# Reading an Interface: A Nanobody Against a DUF1579 Protein

The target is a DUF1579 domain-containing protein from Planctomycetota; the sequence below may be only one domain of it. The binder is a nanobody of 118 residues. All structures and outcomes here are computed by a structure prediction model, and nothing was tested at the bench.

Target sequence: MDPDKPDRSEGAITASGNAVLYRWSHGGKEHNGKMEFAGQPAALRASWVDTFHAAEGLTLHGFLQHGVMHLFGTYPAGNGVEWGWQIEVDTRDRESFGLRMFNVVPAEGPVPAVALLATR

Starting nanobody: QVQLQESGGGLVQAGGSLRLSCAASGTTYSINYMGWYRQAPGKERELVAGILRTGNTDYADSVKSRFTISRDNAKNTVYLQMNSLKPEDTAVYYCAAERRATEEDIYWGQGTQVTVSS

The site combines strands and loops. Its strands offer aromatic and charged residues, among them His26, Lys29, His31, Tyr75, Trp83 and Glu108. Its loops add Met1, Gly27, Phe52, His53, Ala54 and Asn79. A binder therefore meets greasy patches beside charges of both signs.

Binder residues are numbered sequentially along the chain, not by an antibody scheme. The three binding loops are CDR1, CDR2 and CDR3. Each trial applied its edits to the incumbent, the best design so far.

## Trial 1: Tyr33 to Phe, Arg100 to Gly, Thr102 to Ser

The first edits were Tyr33 to Phe in CDR1, with Arg100 to Gly and Thr102 to Ser in CDR3. The modelled interaction got stronger, and this design became the incumbent. The starting design had no reliably predicted pose, so its old contacts cannot be compared. In the new model, Phe33 lay against the target's His26 and Phe52, Gly100 made slight contact with Val111 and Pro112, and Ser102 had no lasting contact. An aromatic ring suits the first pair, but the three edits came together and share the credit.

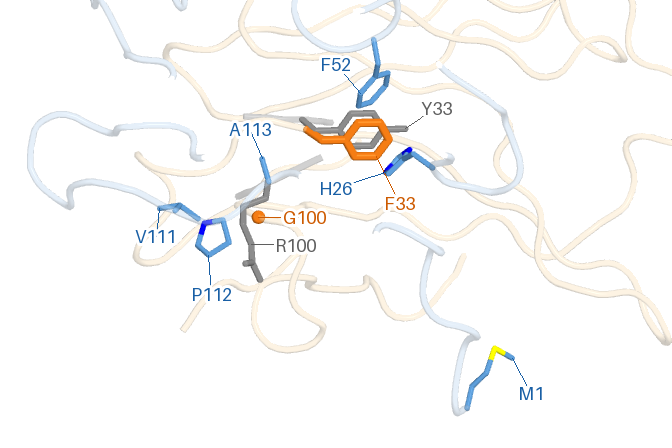
Close-up of Arg100 to Gly and Tyr33 to Phe near target residues His26, Phe52, Val111 and Pro112, with the old side chains gray, the new ones orange and the target's residues blue. Only one of the repeated predictions is pictured each time, with dashes for its possible hydrogen bonds; the discussion ignores those that don't recur across predictions.

## Trial 2: Tyr29 to Trp, Asn56 to Asp, Arg99 to Tyr

Here Tyr29 in CDR1 became Trp, Asn56 in CDR2 became Asp, and Arg99 in CDR3 became Tyr. The modelled interaction got far weaker, so the incumbent stayed. Before the edits, Tyr29 packed against the target's Glu108, the Asn56 side chain hydrogen-bonded to the backbone of Phe52, and Arg99 formed a salt bridge with Glu108 while touching Val111. Afterwards the model gave no dependable pose. Tyr at position 99 cannot replace Arg's positive charge beside Glu108, which may have contributed, though the trial does not separate the edits.

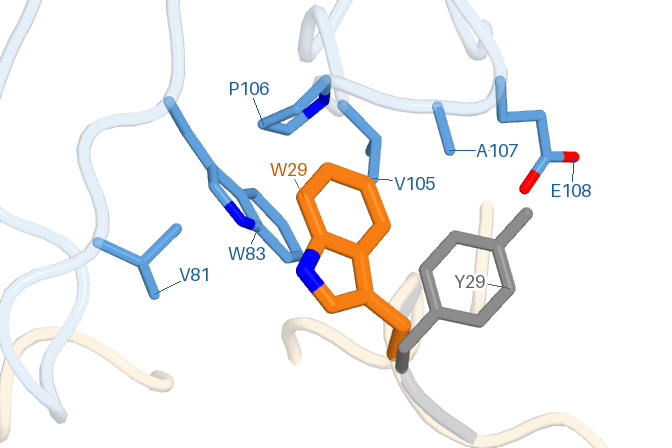
Close-up of Tyr29 to Trp, the variant laid onto the earlier design's pose, with target residues Trp83, Val105 and Glu108.

## Trial 3: Thr54 to Ala

The single edit was Thr54 to Ala, in CDR2. The modelled interaction got stronger, and the design with Ala54 became the incumbent. Thr54 had packed on the target's Tyr75; Ala54 made only light contact with Pro76, Ala77 and Gly78. Elsewhere, binder Asp58 now packed on Phe52 and Asp61 formed a salt bridge with Lys29, while Arg99 lost its packing on Val111. A smaller side chain may have let the neighboring loop settle closer, with those new contacts as a result.

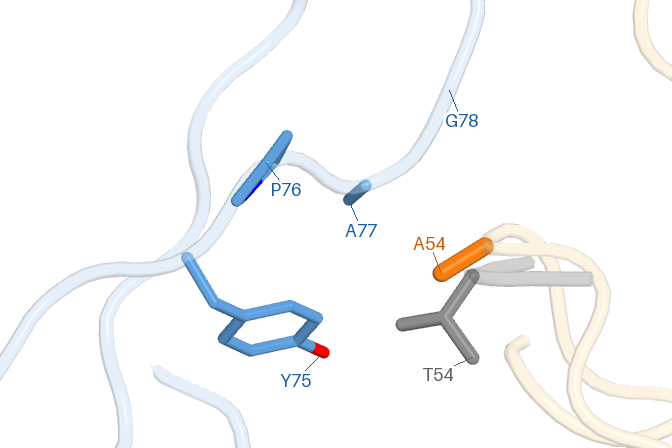
Close-up of Thr54 to Ala with target residues Tyr75, Pro76, Ala77 and Gly78.

## Trial 4: Leu52 to Val, Arg53 to Asn, Thr57 to Ile

Three CDR2 edits were combined: Leu52 to Val, Arg53 to Asn and Thr57 to Ile. The result was a far weaker modelled interaction, and the incumbent was kept. Val52 still packed on the target's Phe52. Asn53 still touched Ala77 and Trp83, but the hydrogen bond from the Arg53 side chain to the backbone of Ala77 was gone. Thr57 had made little contact to begin with. The whole pose shifted, and Asp58 lost its packing on Phe52 and Asp61 its salt bridge with Lys29. The shorter, uncharged Asn may have held the loop less well, but no single edit can be blamed.

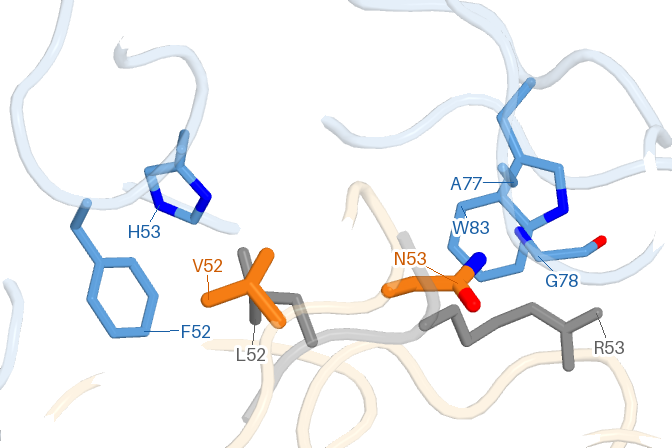
Close-up of Arg53 to Asn and Leu52 to Val with target residues Phe52, Ala77, Gly78 and Trp83.

## Trial 5: Asp58 to Ser, Arg99 to Gly

Asp58 in CDR2 became Ser and Arg99 in CDR3 became Gly. The modelled interaction got far weaker, leaving the incumbent in place. Asp58 had been a busy residue: it formed a salt bridge with the target's Lys29, hydrogen-bonded to His31 and packed on Phe52. Arg99 had its own salt bridge, with Glu108. Both edits removed a charge that faced an opposite charge, a likely reason that the predicted pose was lost. Which loss mattered more is not shown here.

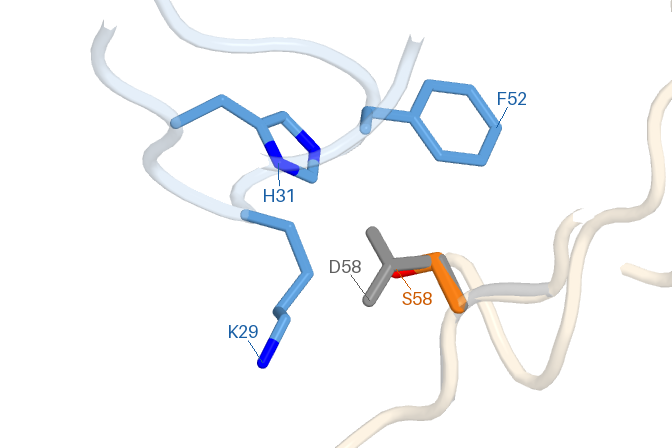
Close-up of Asp58 to Ser, the variant laid onto the earlier design's pose, with target residues Lys29, His31 and Phe52.

## Trial 6: Leu52 to Asn, Asp58 to Asn, Tyr59 to Ser

This trial changed Leu52 to Asn, Asp58 to Asn and Tyr59 to Ser, all in CDR2. Again the modelled interaction got far weaker, and the incumbent did not change. Leu52 had packed on the target's Phe52, Asp58 had held Lys29 and His31, and the backbone of Tyr59 had hydrogen-bonded to Lys29. None of this survived in a confident pose. Asn is close to Asp in size but carries no charge, so it cannot form the salt bridge with Lys29; polar Asn is also a poorer partner than Leu for Phe52. Either change could have contributed.

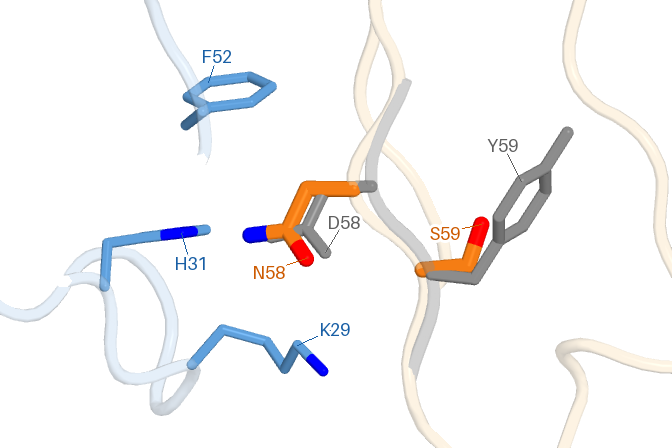
Close-up of Asp58 to Asn and Tyr59 to Ser, the variant laid onto the earlier design's pose, with target residues Lys29, His31 and Phe52.

## Trial 7: Phe33 to Tyr, Ala101 to Gly

Phe33 in CDR1 returned to Tyr, and Ala101 in CDR3 became Gly. The modelled interaction got stronger, and this pair entered the incumbent. Tyr33 packed on the target's His26 and Phe52 just as Phe33 had. Ala101 had made backbone hydrogen bonds to Arg8 and Pro112 and packed on Pro112 and Ala113; Gly101 only grazed His26, Pro112 and Ala113. In exchange, Arg99 packed on Val111, Ser102 on Ala113 and Glu103 on His26, while Asp61 lost its salt bridge with Lys29. Removing the methyl group may have let the rest of CDR3 settle better, though this trial alone cannot divide the credit.

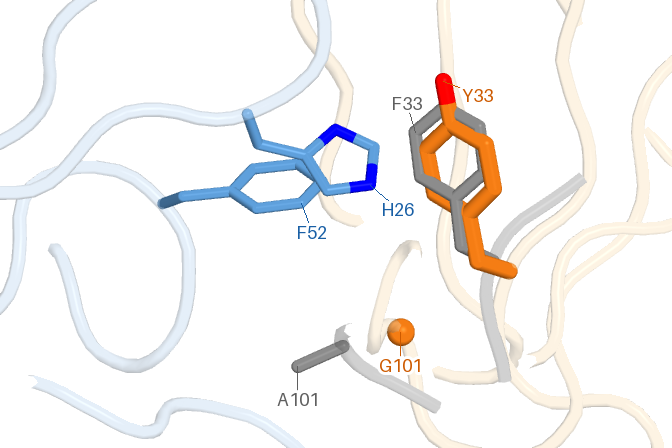
Close-up of Ala101 to Gly and Phe33 to Tyr, the old binder laid onto the new pose, with target residues His26 and Phe52.

## Trial 8: Asp58 to Gln, Arg99 to Gly, Tyr107 to Ile

The edits were Asp58 to Gln in CDR2, with Arg99 to Gly and Tyr107 to Ile in CDR3. The modelled interaction got far weaker, and the incumbent stood. Tyr107 had no lasting target contact to lose. Asp58 and Arg99 did: the salt bridges with the target's Lys29 and Glu108, respectively. Gln is polar but neutral, so it could not keep the charge pairing with Lys29, a probable part of the loss.

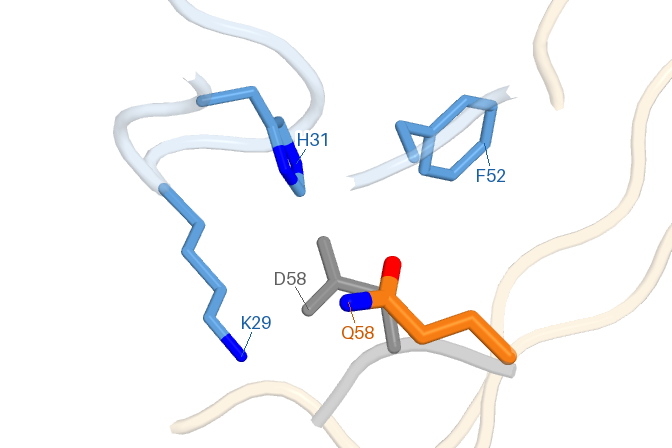
Close-up of Asp58 to Gln with target residues Lys29, His31 and Phe52.

## Trial 9: Tyr33 to Phe

Tyr33 in CDR1 was changed to Phe on its own. The modelled interaction stayed about the same, so the incumbent kept Tyr33. Both rings packed on the target's His26 and Phe52, and the new model added contacts from Ser102 and Glu104 to Met1. The aromatic ring, which the two residues share, probably matters more here than Tyr's hydroxyl. The result also suggests that the gain in Trial 7 came mainly from Gly101.

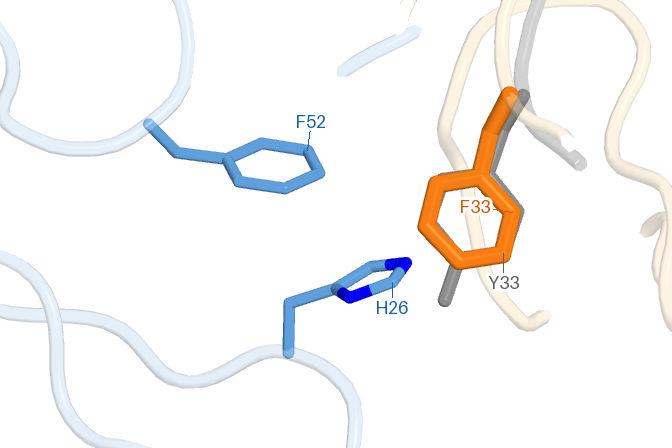
Close-up of Tyr33 to Phe with target residues His26 and Phe52.

## Trial 10: Gly101 to Ala

Gly101 in CDR3 went back to Ala, alone. The modelled interaction got weaker, and the incumbent kept Gly101. Curiously, Ala101 regained its backbone hydrogen bonds to the target's Arg8 and Pro112 and its packing on Pro112 and Ala113, and Asp61 regained its salt bridge with Lys29. Against that, Ala54 lost Tyr75, Ser102 lost Ala113 and Glu103 lost His26. More contacts at one position did not make a better predicted interface; the small added methyl group may have cost its neighbors their fit.

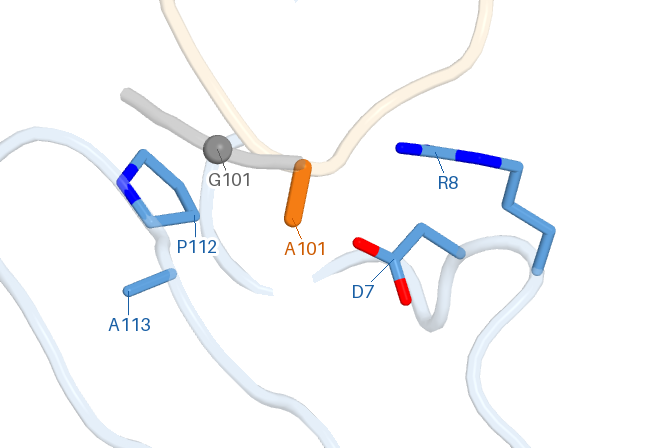
Close-up of Gly101 to Ala, the old binder laid onto the new pose, with target residues Asp7, Arg8, Pro112 and Ala113.

## Trial 11: Ala54 to Met

Ala54 in CDR2 was replaced by Met. The modelled interaction got far weaker, and the incumbent remained. Ala54 had packed on the target's Tyr75 and Ala77; Met54 kept only Tyr75. Ser102 and Glu104 gained contacts with Met1, but Ser30 lost its packing on Trp83 and its backbone hydrogen bond to Glu108, and Ser102 lost Ala113. Met is greasy enough for Tyr75, so its greater bulk is the likelier problem, in keeping with the gain when Thr54 was trimmed to Ala.

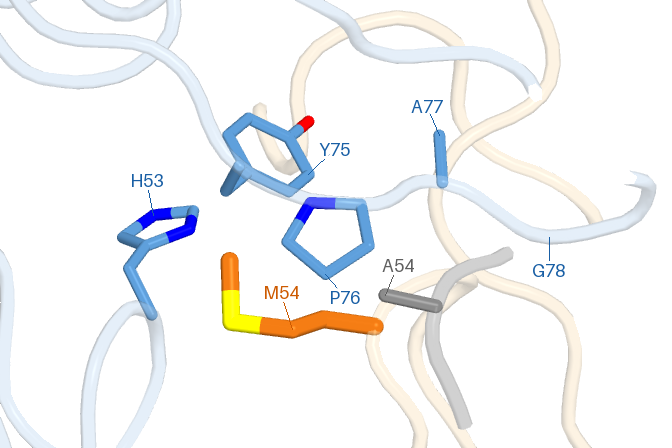
Close-up of Ala54 to Met with target residues His53, Tyr75, Pro76, Ala77 and Gly78.

## Trial 12: Tyr29 to Ser, Asn32 to Ser, Tyr33 to Phe

Three CDR1 edits came together: Tyr29 to Ser, Asn32 to Ser and Tyr33 to Phe. The modelled interaction got stronger, and all three were carried forward in the incumbent. Ser29 exchanged Tyr29's packing on the target's Glu108 for faint contacts with Trp83, Val105 and Glu108. Ser32 still packed on Trp83, and Phe33 still packed on His26 and Phe52. Glu104 gained Met1, but Ser30 lost its contacts with Trp83 and Glu108, Ala54 lost Ala77, and Lys64 now sat near the like-charged Lys29. The contacts do not explain the gain. Since Phe33 alone had been neutral, the other two edits, or the combination, are the likelier source.

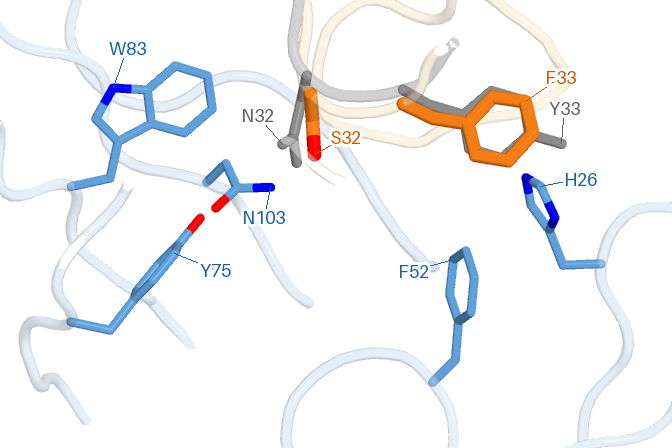
Close-up of Tyr33 to Phe and Asn32 to Ser with target residues His26, Phe52, Tyr75, Trp83 and Asn103.

## Trial 13: Leu52 to Trp, Asn56 to Leu, Gly101 to Val

Leu52 became Trp and Asn56 became Leu, both in CDR2, while Gly101 in CDR3 became Val. The modelled interaction got far weaker, so the incumbent was retained. Leu52 had packed on the target's Phe52, the Asn56 side chain had hydrogen-bonded to that residue's backbone, and Gly101 had lightly touched His26 and Ala113. The new design had no trustworthy pose. Leu cannot make the hydrogen bond that Asn56 made, and Val adds bulk where even Ala had been unfavorable; either may have contributed.

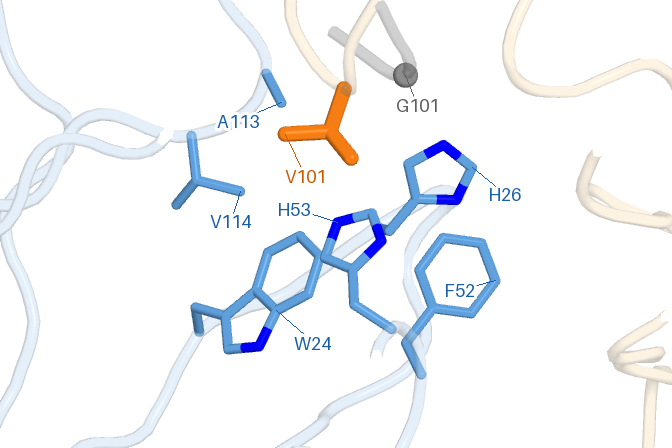
Close-up of Gly101 to Val, the variant laid onto the earlier design's pose, with target residues His26, Phe52, Ala113 and Val114.

## Trial 14: Ser32 to Met, Glu104 to Leu

Ser32 in CDR1 became Met, and Glu104 in CDR3 became Leu. The modelled interaction got far weaker, and the incumbent held. Yet Met32 still packed on the target's Trp83 and Leu104 still packed on Met1. Leu104 even removed a negative charge that had sat near Asp7. The contacts leave this large loss unexplained, and the two edits were not separated.

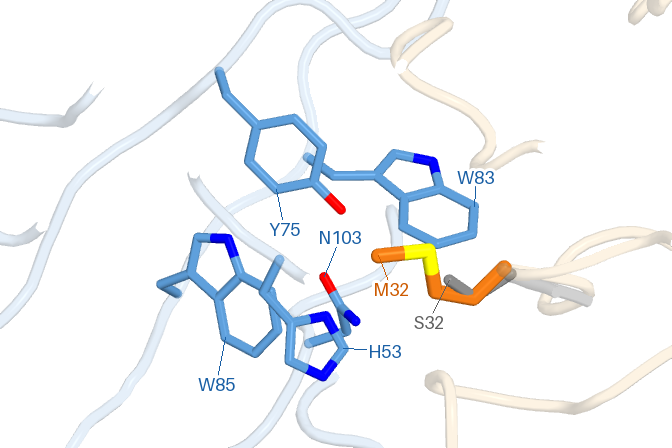
Close-up of Ser32 to Met with target residues His53, Tyr75, Trp83, Trp85 and Asn103.

## Trial 15: Ser30 to Asn, Ser102 to Tyr, Glu104 to Ala

The edits were Ser30 to Asn in CDR1, with Ser102 to Tyr and Glu104 to Ala in CDR3. The modelled interaction got far weaker, and the incumbent was unchanged. Ser30 had packed on the target's Val105. The Ser102 side chain had hydrogen-bonded to the backbone of Met1 and packed on Met1 and Ala113, and Glu104 had also packed on Met1. With the edits, no firm pose was predicted. Tyr is much larger than Ser and may not have fitted between Met1 and Ala113, but the other edits could also have contributed.

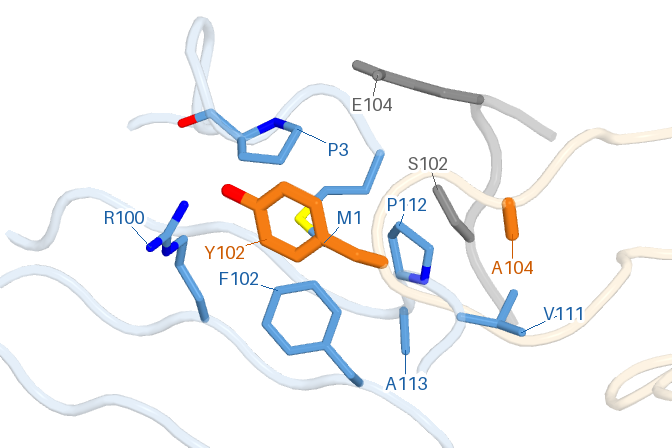
Close-up of Ser102 to Tyr and Glu104 to Ala, the variant laid onto the earlier design's pose, with target residues Met1, Val111, Pro112 and Ala113.

## Trial 16: Ser32 to Asp, Phe33 to Asn, Ala54 to Ile

Ser32 became Asp and Phe33 became Asn, both in CDR1, and Ala54 in CDR2 became Ile. The modelled interaction got far weaker, and the incumbent was not replaced. Asp32 kept its packing on the target's Trp83 and gained a hydrogen bond to Asn103. Ile54 still packed on Tyr75. Asn33, however, touched only Phe52 and lost His26. Replacing an aromatic ring with a small polar group probably hurt, and Ile54 again added bulk at a position where Met had fared badly; their shares are unknown.

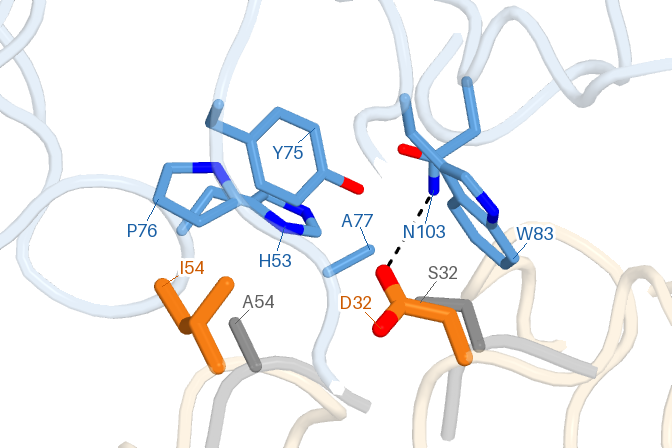
Close-up of Ala54 to Ile and Ser32 to Asp with target residues Tyr75, Ala77, Trp83 and Asn103.

## Trial 17: Asp58 to Gly

Asp58 in CDR2 was changed to Gly, with nothing else altered. The modelled interaction got far weaker, and the incumbent stayed. The edit removed the salt bridge with the target's Lys29, the hydrogen bond to His31 and the packing on Phe52, and no confident pose remained. Because this edit stood alone, it shows that the prediction depends heavily on Asp58, most likely through its negative charge beside Lys29.

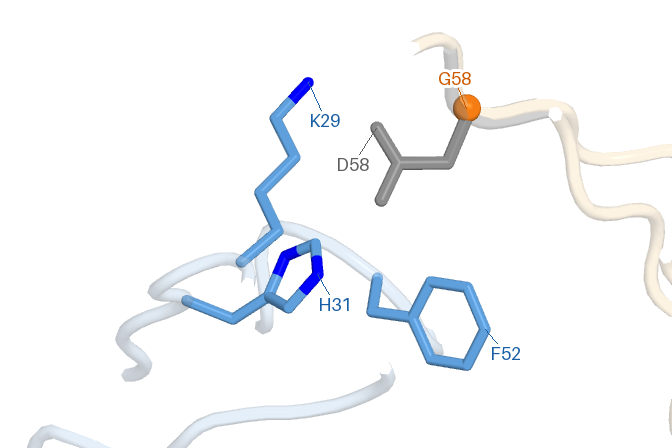
Close-up of Asp58 to Gly, the variant laid onto the earlier design's pose, with target residues Lys29, His31 and Phe52.

## The final design

The best design overall was the incumbent set in Trial 12. It differs from the start by Tyr29 to Ser, Asn32 to Ser, Tyr33 to Phe, Thr54 to Ala, Arg100 to Gly, Ala101 to Gly and Thr102 to Ser. Its modelled interaction was far stronger than the starting design's, and its predicted pose was confident.

Final nanobody: QVQLQESGGGLVQAGGSLRLSCAASGTTSSISFMGWYRQAPGKERELVAGILRAGNTDYADSVKSRFTISRDNAKNTVYLQMNSLKPEDTAVYYCAAERGGSEEDIYWGQGTQVTVSS

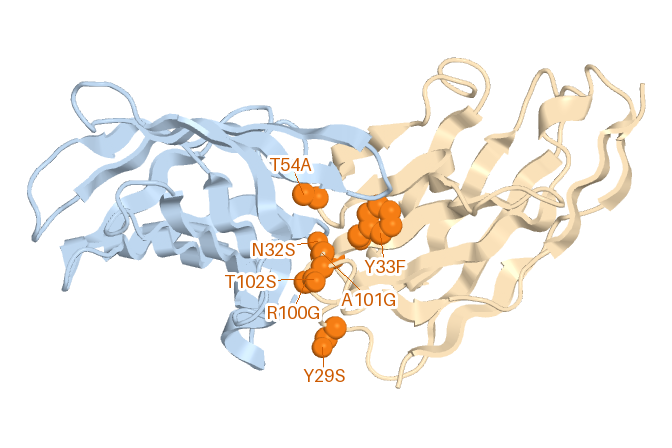
The whole final complex, with the target pale blue, the binder pale orange, and the side chains that differ from the start shown as orange spheres.

## What this target wants from a binder

The predictions favor a negative charge at position 58, facing the target's Lys29 and His31. Gly failed there alone, and Ser, Asn and Gln failed in combinations. A positive charge at 99 looks useful against Glu108, but every edit to Arg99 came with others, so that advice is less secure.

Around the target's Phe52, they favor an aromatic residue at 33, where Phe and Tyr were equivalent, and Leu at 52. Asn56 also appears worth keeping for its side-chain hydrogen bond to the Phe52 backbone. The evidence for 52 and 56 comes only from combined edits, as does that for Arg53 beside Ala77 and Trp83.

Small residues are favored at two positions. Ala at 54, near Tyr75, did better than Thr and far better than Met. Gly at 101 did better than Ala, despite making fewer contacts of its own. Ser at 32 and 102 belongs to the best design, and larger replacements came with large losses, though never in isolation. Glu104 is also best left alone for now, even with Asp7 nearby, since both designs that changed it fared far worse.

What to avoid, then, is neutralizing Asp58, adding bulk at 54 or 101, and judging an edit by its contact list alone.